# Side-chain swaps in a nanobody against a Stutzerimonas BRO family protein

The starting design is a nanobody (VHH) that sits across a helix and the following loop of a BRO family protein from Stutzerimonas. Every structure and change in binding described here is a computed prediction, with nothing measured.

Target, possibly one domain of the protein: MRLSVHHEHDGRLWFDGNEVARLLDYSDGALAIHQYCRVEGLSFGEGDHPEPRLDLENVYRLAFASRSAYAPRFSAWLTHRLLPQLCNPKSSCVHLFGRQLQILDWQDDWWIRMRDVVEAFDIGRTVR

Starting binder: EVQLVESGGGLVQAGGSLRLSCVASGIGSRLFYMAWYRQPPGNERDWVATILRGVTKYADSVKGRFTVSRDNAKNTLYLQMNSLEPEDTATYYCWDDINKIWGQGTLVTVSS

A model of the two together, with the target as the first chain:
């Protein structure tokens, strides 16, 4: 699975919103971003025809809203492979959806439970 | 169906200002994900600015001179153009990225 990740001056990671929507098989990526993403996690890329960029929380929002058969696999890849690579491995928590999530050290690797991500997401979605 | 109509173009001297309007009409017209493009005479259509849910981005050539804004009550997108230069001469189009619709365009001519 290939997904462009950008490190910005603000220390945040930004993902190409068009690539995310395509990987999640959204028929209209712009509409999905409009419907499910929060403005605090929206940005634009560089150049003359900039793509929308999503912070990590908005990527999860698209993944959890998706009805695609690819969405569970994308979410698992994001949570088990990508997110641990982007976090400090020293027993630190990762901050997501307004919550701190525990980083687990298991079998010479470090993990974040999908359940913890889903619960944080559900709490973060309760008010609109 | 959604329709976009630009207006406010005209002839202006270098250093002047102009405000373009893009009025959206029809079922589903919400102006959530909109852009301005311009097509200089004899050239391709170039991106000018984008707005998505209030977040804006500008082409480097217009940064600090152009401002996108929105009036939801009038269902209208604006492009305020200040400090105009001859290279800003173009037909300006609004684009609705949700509905995939272009407006008909409005001509801006900046004279020396």
């Amino acid at each position: 699975m290939r997904l462009s990740v950008h490190h910005e001056h603000d220390g945040r990671l930004w993902f190409d919103g068009n690539e995310v929507a395509r990987l999640l098989d959204y028929s209209d990526g712009a509409l999905a971003i409009h419907q499910y993403c929060r403005v605090e996690g929206l940005s634009f890329g560089e150049g003359d025809h900039p793509e929308p960029r999503l912070d990590l929380e908005n990527v999860y929002r698209l993944a959890f809203a998706s009805r695609s058969a690819y969405a569970p696999r994308f979410s698992a890849w994001l949570t088990h492979r990508l997110l641990p690579q982007l976090c400090n491995p020293k027993s630190s928590c990762v901050h997501l959806f307004g919550r701190q999530l525990q980083i687990l050290d298991w079998q010479d690797d470090w993990w974040i439970r999908m359940r913890d991500v889903v619960e944080a997401f559900d709490i973060g979605r309760t008010v609109r | 169906e959604v329709q976009l109509v630009e207006s406010g173009g005209g002839l202006v001297q270098a250093g002047g200002s102009l405000r373009l309007s893009c009025v959206a009409s029809g079922i589903g017209s919400r102006l959530f994900y909109m852009a301005w493009y311009r097509q200089p005479p004899g050239n391709e259509r170039d991106w000018v600015a984008t707005i998505l849910r209030g977040v804006t981005k500008y082409a480097d050539s217009v940064k600090g001179r152009f401002t996108v804004s929105r009036d939801n009550a009038k269902n209208t997108l604006y492009l305020q153009m200040n400090s105009l230069e001859p290279e800003d001469t173009a037909t300006y189009y609004c684009w609705d990225d949700i509905n995939k619709i272009w407006g008909q365009g409005t001509l801006v001519t900046v004279s020396s």

Numbering is sequential along each chain, with no antibody scheme. At the target's helix, binder Tyr33 and Ile98 rest on Ala30, while binder Phe32 and Arg53 meet His34. Along the target's loop, CDR2 residues Thr50, Leu52, Val55 and Lys57 gather around Phe44. The binder's framework joins in too, with Tyr37 against target His49 and Trp47 against target Asp48, His49 and Pro50.

Each variant is built from the best design so far, the incumbent, and compared with it. All swaps are in the binder.

## 1. Arg53 to His, Lys57 to Tyr

In this model, Arg53 to His plus Lys57 to Tyr appears to leave the binder far worse at binding. Arg53 originally hydrogen bonds to the backbone of target His34 and Cys37, and Lys57 forms a salt bridge with target Glu46. The variant cannot be placed reliably, and neither swap can be blamed alone.

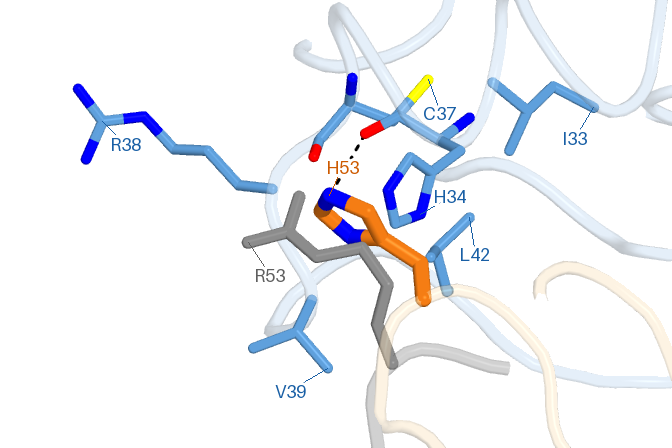
Arg53 to His near target His34, Cys37 and Val39, with the old side chain gray, the new one orange and target residues blue. Throughout, dashed lines are the polar contacts of just the one model drawn; the text follows the consensus of the predictions, so the two can differ.

## 2. Val55 to Phe, Lys57 to Val

With Val55 to Phe and Lys57 to Val, the predicted grip is far worse. In the incumbent, Val55 nestles against target Leu42 and Phe44. A ring may be too bulky there, but Lys57 changes too, and no dependable pose emerges to explain the result.

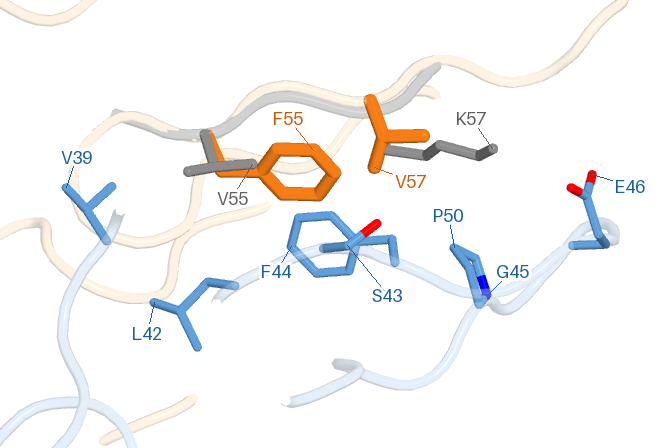
Val55 to Phe and Lys57 to Val, laid onto the earlier pose near target Leu42, Phe44 and Glu46.

## 3. Lys57 to Gly

If I had to sum up the prediction for Lys57 to Gly in a word, it'd be better. Glycine gives up the salt bridge to target Glu46 and only grazes Phe44. Elsewhere, binder Leu52 gains target Pro52, and binder Asp60 gains contact with target Gly47 and a backbone hydrogen bond to Asp48. Removing the side chain may let this stretch settle against the target's loop. This becomes the incumbent.

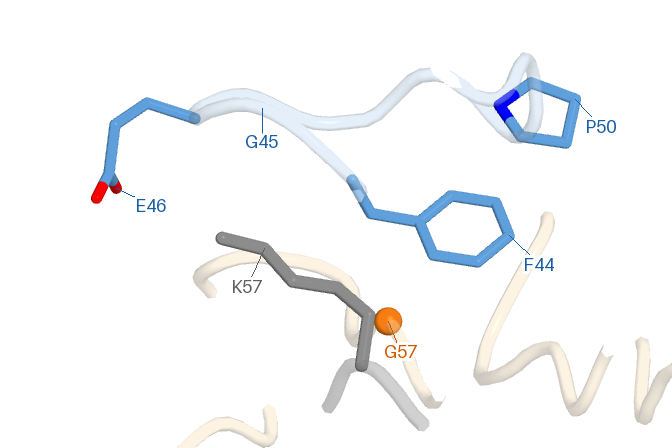
Lys57 to Gly beside target Phe44, Glu46 and Pro50.

## 4. Leu31 to Val, Gly57 to Lys

So, Leu31 to Val with Gly57 to Lys versus the incumbent: the variant is predicted to bind more weakly. Binder position 31 makes no lasting contact either way. Lys57 recovers target Phe44 and Glu46, and binder Arg53 picks up Leu42, but binder Trp47, Leu52 and Asp60 lose target His49, Pro52 and Gly47, respectively. That fits lysine costing more than its salt bridge returns, though Val31 could contribute.

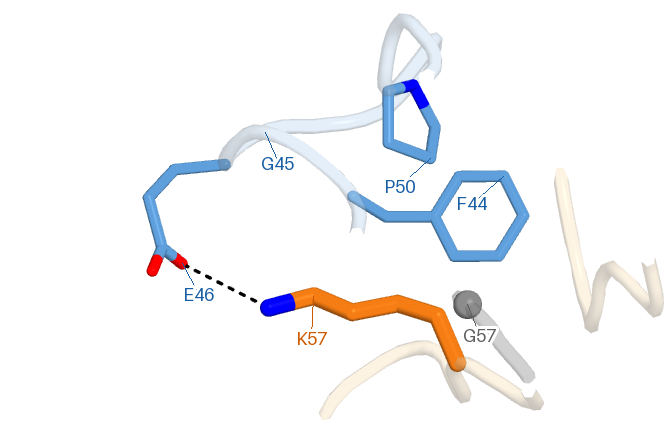
Gly57 to Lys beside target Phe44, Glu46 and Pro50.

## 5. Leu52 to Thr, Tyr58 to Leu

Assessed together, Leu52 to Thr and Tyr58 to Leu underperform the incumbent by a wide predicted margin. Leu52 touches target Leu42, Phe44 and Pro52, whereas Tyr58 only brushes target Gly47. I suspect the loss of leucine's nonpolar packing, but the swaps are confounded and the variant's placement is uncertain.

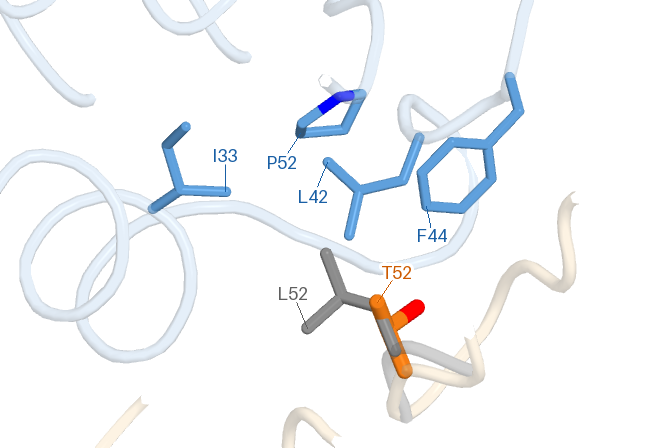
Leu52 to Thr, laid onto the earlier pose among target Ile33, Leu42, Phe44 and Pro52.

## 6. Tyr58 to Trp

In this model, Tyr58 to Trp appears to weaken binding. The larger ring loses even the faint touch on target Gly47. Binder Ile98 gains target Ala30, but the incumbent's salt bridge between binder Lys100 and target Asp28 disappears, so the cost may be indirect.

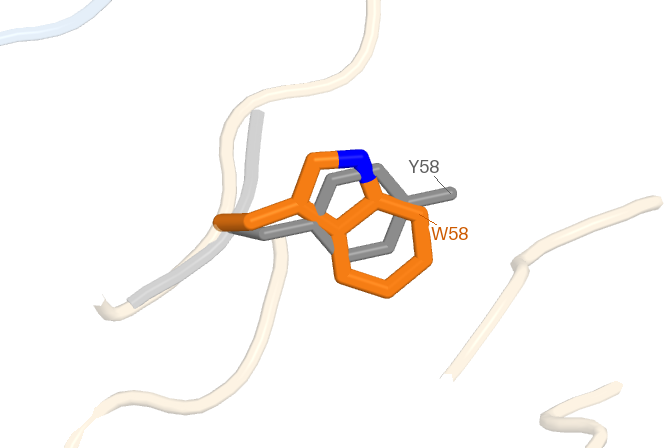
Tyr58 to Trp, with the old binder laid onto the new pose and no target residue close enough to draw.

## 7. Tyr33 to Leu

With Tyr33 to Leu, this binder is expected to grip the target worse. Either side chain reaches target Ala30. Again binder Ile98 gains that alanine while Lys100 loses target Asp28. Perhaps the flat aromatic ring supports the interface in a way branched leucine cannot.

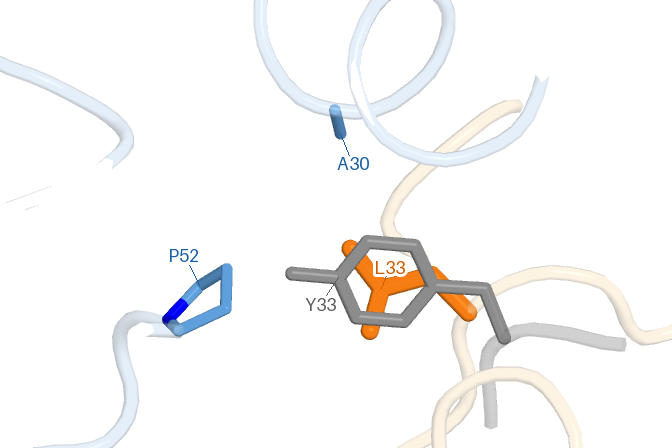
Tyr33 to Leu near target Ala30 and Pro52.

## 8. Leu52 to Asn

Summing up Leu52 to Asn, the prediction is much worse. No trustworthy pose emerges. Asparagine is close to leucine in size but polar, which probably suits target Leu42, Phe44 and Pro52 poorly. Burying an amide costs favorable interactions with water, and similar reasoning fits threonine in variant 5.

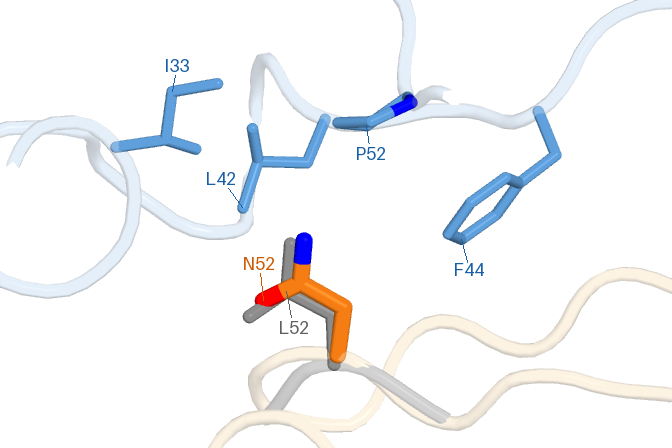
Leu52 to Asn, laid onto the earlier pose among target Ile33, Leu42, Phe44 and Pro52.

## 9. Val55 to Trp

So, Val55 to Trp versus the incumbent: modelled binding is far weaker. Valine fits against target Leu42 and Phe44, while the tryptophan variant finds no convincing placement. Together with phenylalanine in variant 2, this suggests a size limit, however hydrophobic the replacement.

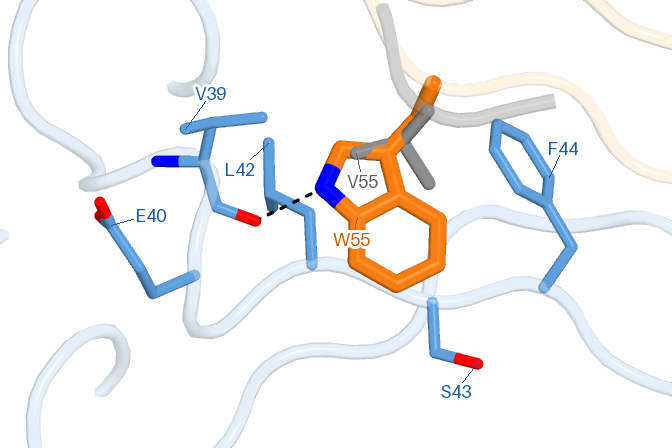
Val55 to Trp near target Val39, Leu42 and Phe44.

## 10. Ala59 to Leu

On assessment, Ala59 to Leu is predicted to underperform the incumbent. Leucine turns a glancing touch on target Asp48 into fuller contact, but a greasy side chain offers a carboxylate little. Binder Ile98 also gains target Ala30 as Lys100 loses target Asp28, which may be a poor trade.

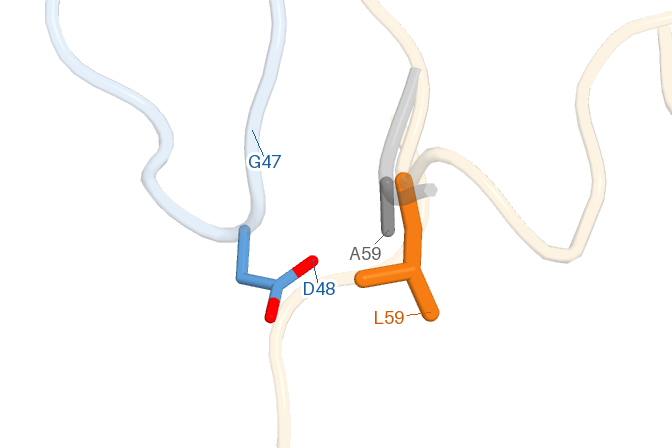
Ala59 to Leu beside target Gly47 and Asp48.

## 11. Thr56 to Tyr

In this model, Thr56 to Tyr appears to leave the binder worse at binding. Both residues merely skim target Phe44, and the contacts don't explain the drop.

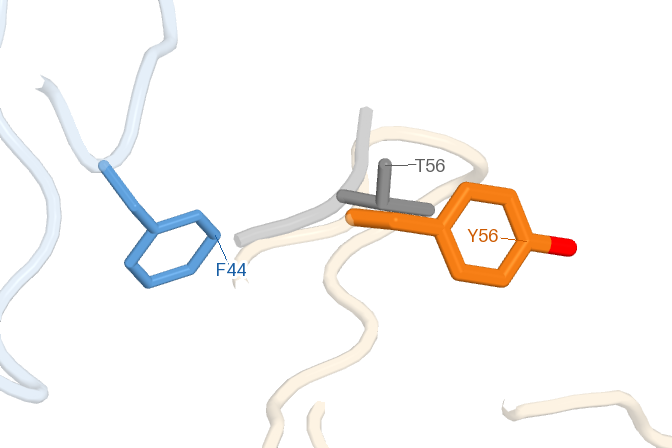
Thr56 to Tyr near target Phe44.

## 12. Ile98 to Phe

With Ile98 to Phe, the computed grip is worse. In the incumbent, isoleucine lies against target Leu31 and His34. Phenylalanine keeps only Leu31, and binder Lys100 loses its salt bridge. A rigid ring may follow this helix surface less well than an aliphatic chain.

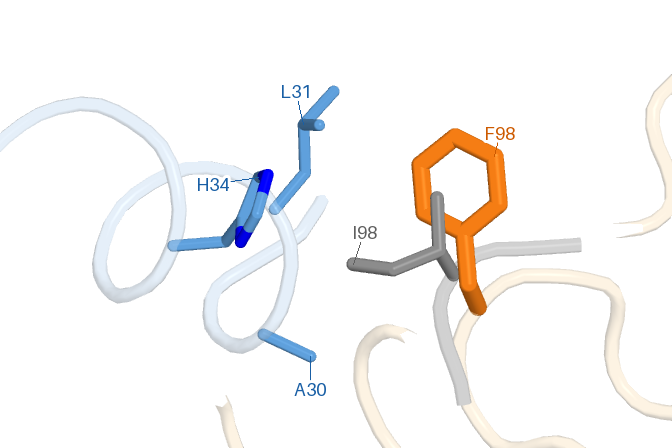
Ile98 to Phe beside target Ala30, Leu31 and His34.

## 13. Thr56 to Tyr, Ile98 to Phe

My short summary of Thr56 to Tyr plus Ile98 to Phe is that predicted binding is far worse. Each swap hurts alone, and neither rescues the other. The pose is too uncertain to say what becomes of the contacts with target Leu31, His34 and Phe44.

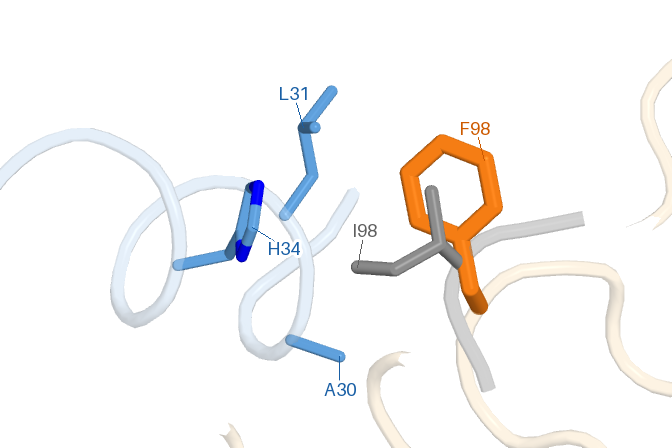
Ile98 to Phe in the double variant, with target Ala30, Leu31 and His34.

## 14. Gly54 to Thr

So, Gly54 to Thr versus the incumbent: the variant is predicted to bind tighter. Glycine has no persistent contact, and threonine just reaches target Val39. That hardly explains the gain, though replacing a flexible glycine might also steady CDR2. Thr54 joins Gly57 in the new incumbent.

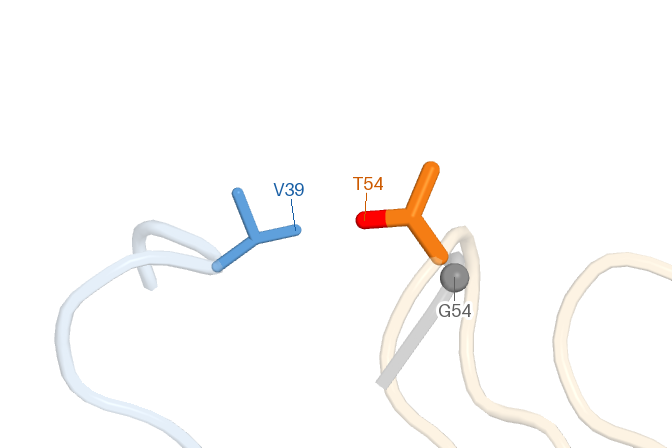
Gly54 to Thr near target Val39.

## 15. Phe32 to Asn, Gly57 to His

Assessed as a pair, Phe32 to Asn and Gly57 to His fall far below the incumbent in predicted binding. Binder position 32 lets go of target His34, and the pose shifts so that His57 meets it instead. Binder Arg53 loses its packing on His34, and Val55 loses target Val39 and Leu42. The missing ring, the added bulk or both could be responsible.

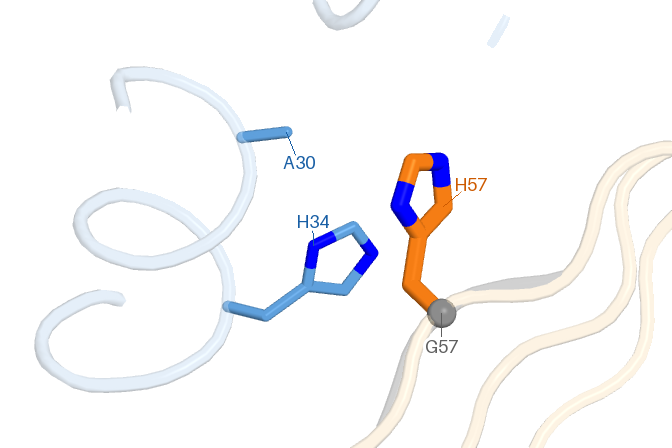
Gly57 to His near target Ala30 and His34, with the old binder laid onto the new pose.

## 16. Asp97 to Glu, Ile98 to Leu

In this model, Asp97 to Glu with Ile98 to Leu appears to improve binding. Glutamate, one methylene longer, rests on target Ala30 where aspartate scarcely reaches. Leucine keeps target Leu31 and His34 and adds Ala30. Fuller coverage of the helix is a plausible reason, though neither swap earns separate credit. Both carry forward into the incumbent.

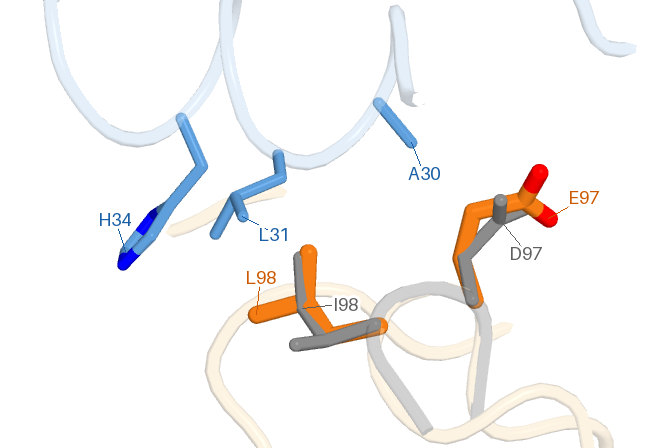
Asp97 to Glu and Ile98 to Leu beside target Ala30, Leu31 and His34.

## 17. Arg53 to Met

With Arg53 to Met, this binder is predicted to grip worse. Methionine keeps target Val39 but loses the packing on His34 and the hydrogen bonds to the His34 and Cys37 backbone. Its side chain has no hydrogen bond donor, which probably matters here. Binder Leu52 gains target Pro52, while Lys100 loses target Asp28.

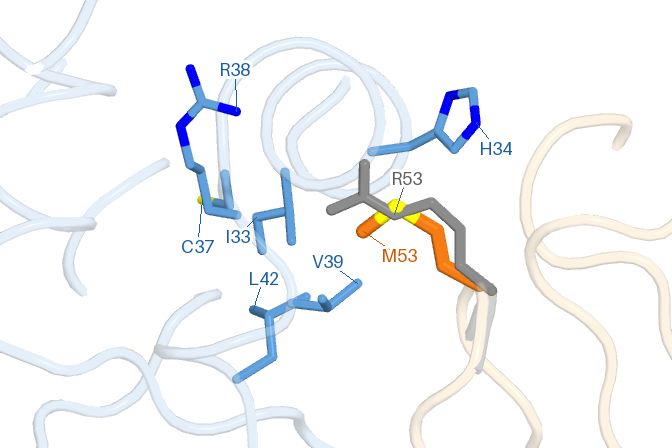
Arg53 to Met near target His34, Cys37 and Val39.

## 18. Tyr33 to Phe, Lys100 to Arg

In a word, the prediction for Tyr33 to Phe with Lys100 to Arg is worse. Phe33 keeps target Ala30 and adds Pro52, and Arg100 preserves the salt bridge to target Asp28. However, binder Glu97 comes off Ala30. That may be the cost, but it can't be assigned to either swap.

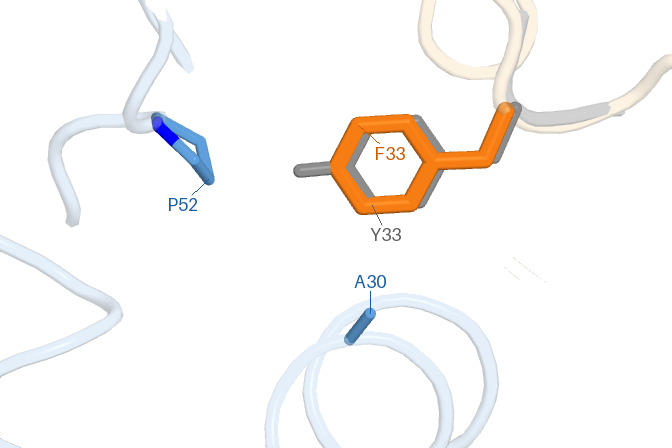
Tyr33 to Phe near target Ala30 and Pro52.

## What this target wants

The best design is variant 16, which carries Gly54 to Thr, Lys57 to Gly, Asp97 to Glu and Ile98 to Leu. It is predicted to bind far better than the start, with a confidently modelled interface.

Final binder: EVQLVESGGGLVQAGGSLRLSCVASGIGSRLFYMAWYRQPPGNERDWVATILRTVTGYADSVKGRFTVSRDNAKNTLYLQMNSLEPEDTATYYCWDELNKIWGQGTLVTVSS

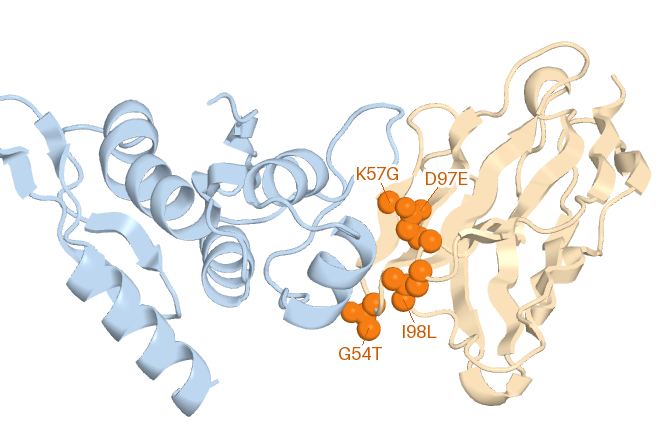
The whole final complex, with the target pale blue, the binder pale orange and side chains that differ from the start as orange spheres.

At the target's nonpolar patch around Leu42 and Phe44, the predictions favor modest aliphatic side chains: binder Leu52 and Val55. Nearby, they prefer threonine at binder position 54 and glycine at 57, even at the price of a salt bridge. Binder Trp47 and Asp60 meet the target's loop from Gly47 to Pro50, although Asp60 sits near the like charge of Asp48.

At the target's helix, they favor binder Arg53 for backbone hydrogen bonds, with Phe32, Tyr33, Glu97 and Leu98 covering target Ala30, Leu31 and His34. Binder Lys100 supplies a positive charge for target Asp28. Several weaker variants lose that pairing, though none isolates its value.

The predictions argue against polar residues at binder position 52, aromatic rings at 55, 56 or 98, extra bulk at 58 or 59, leucine at 33 and methionine at 53. Here they tend to reward small adjustments of fit over much larger side chains.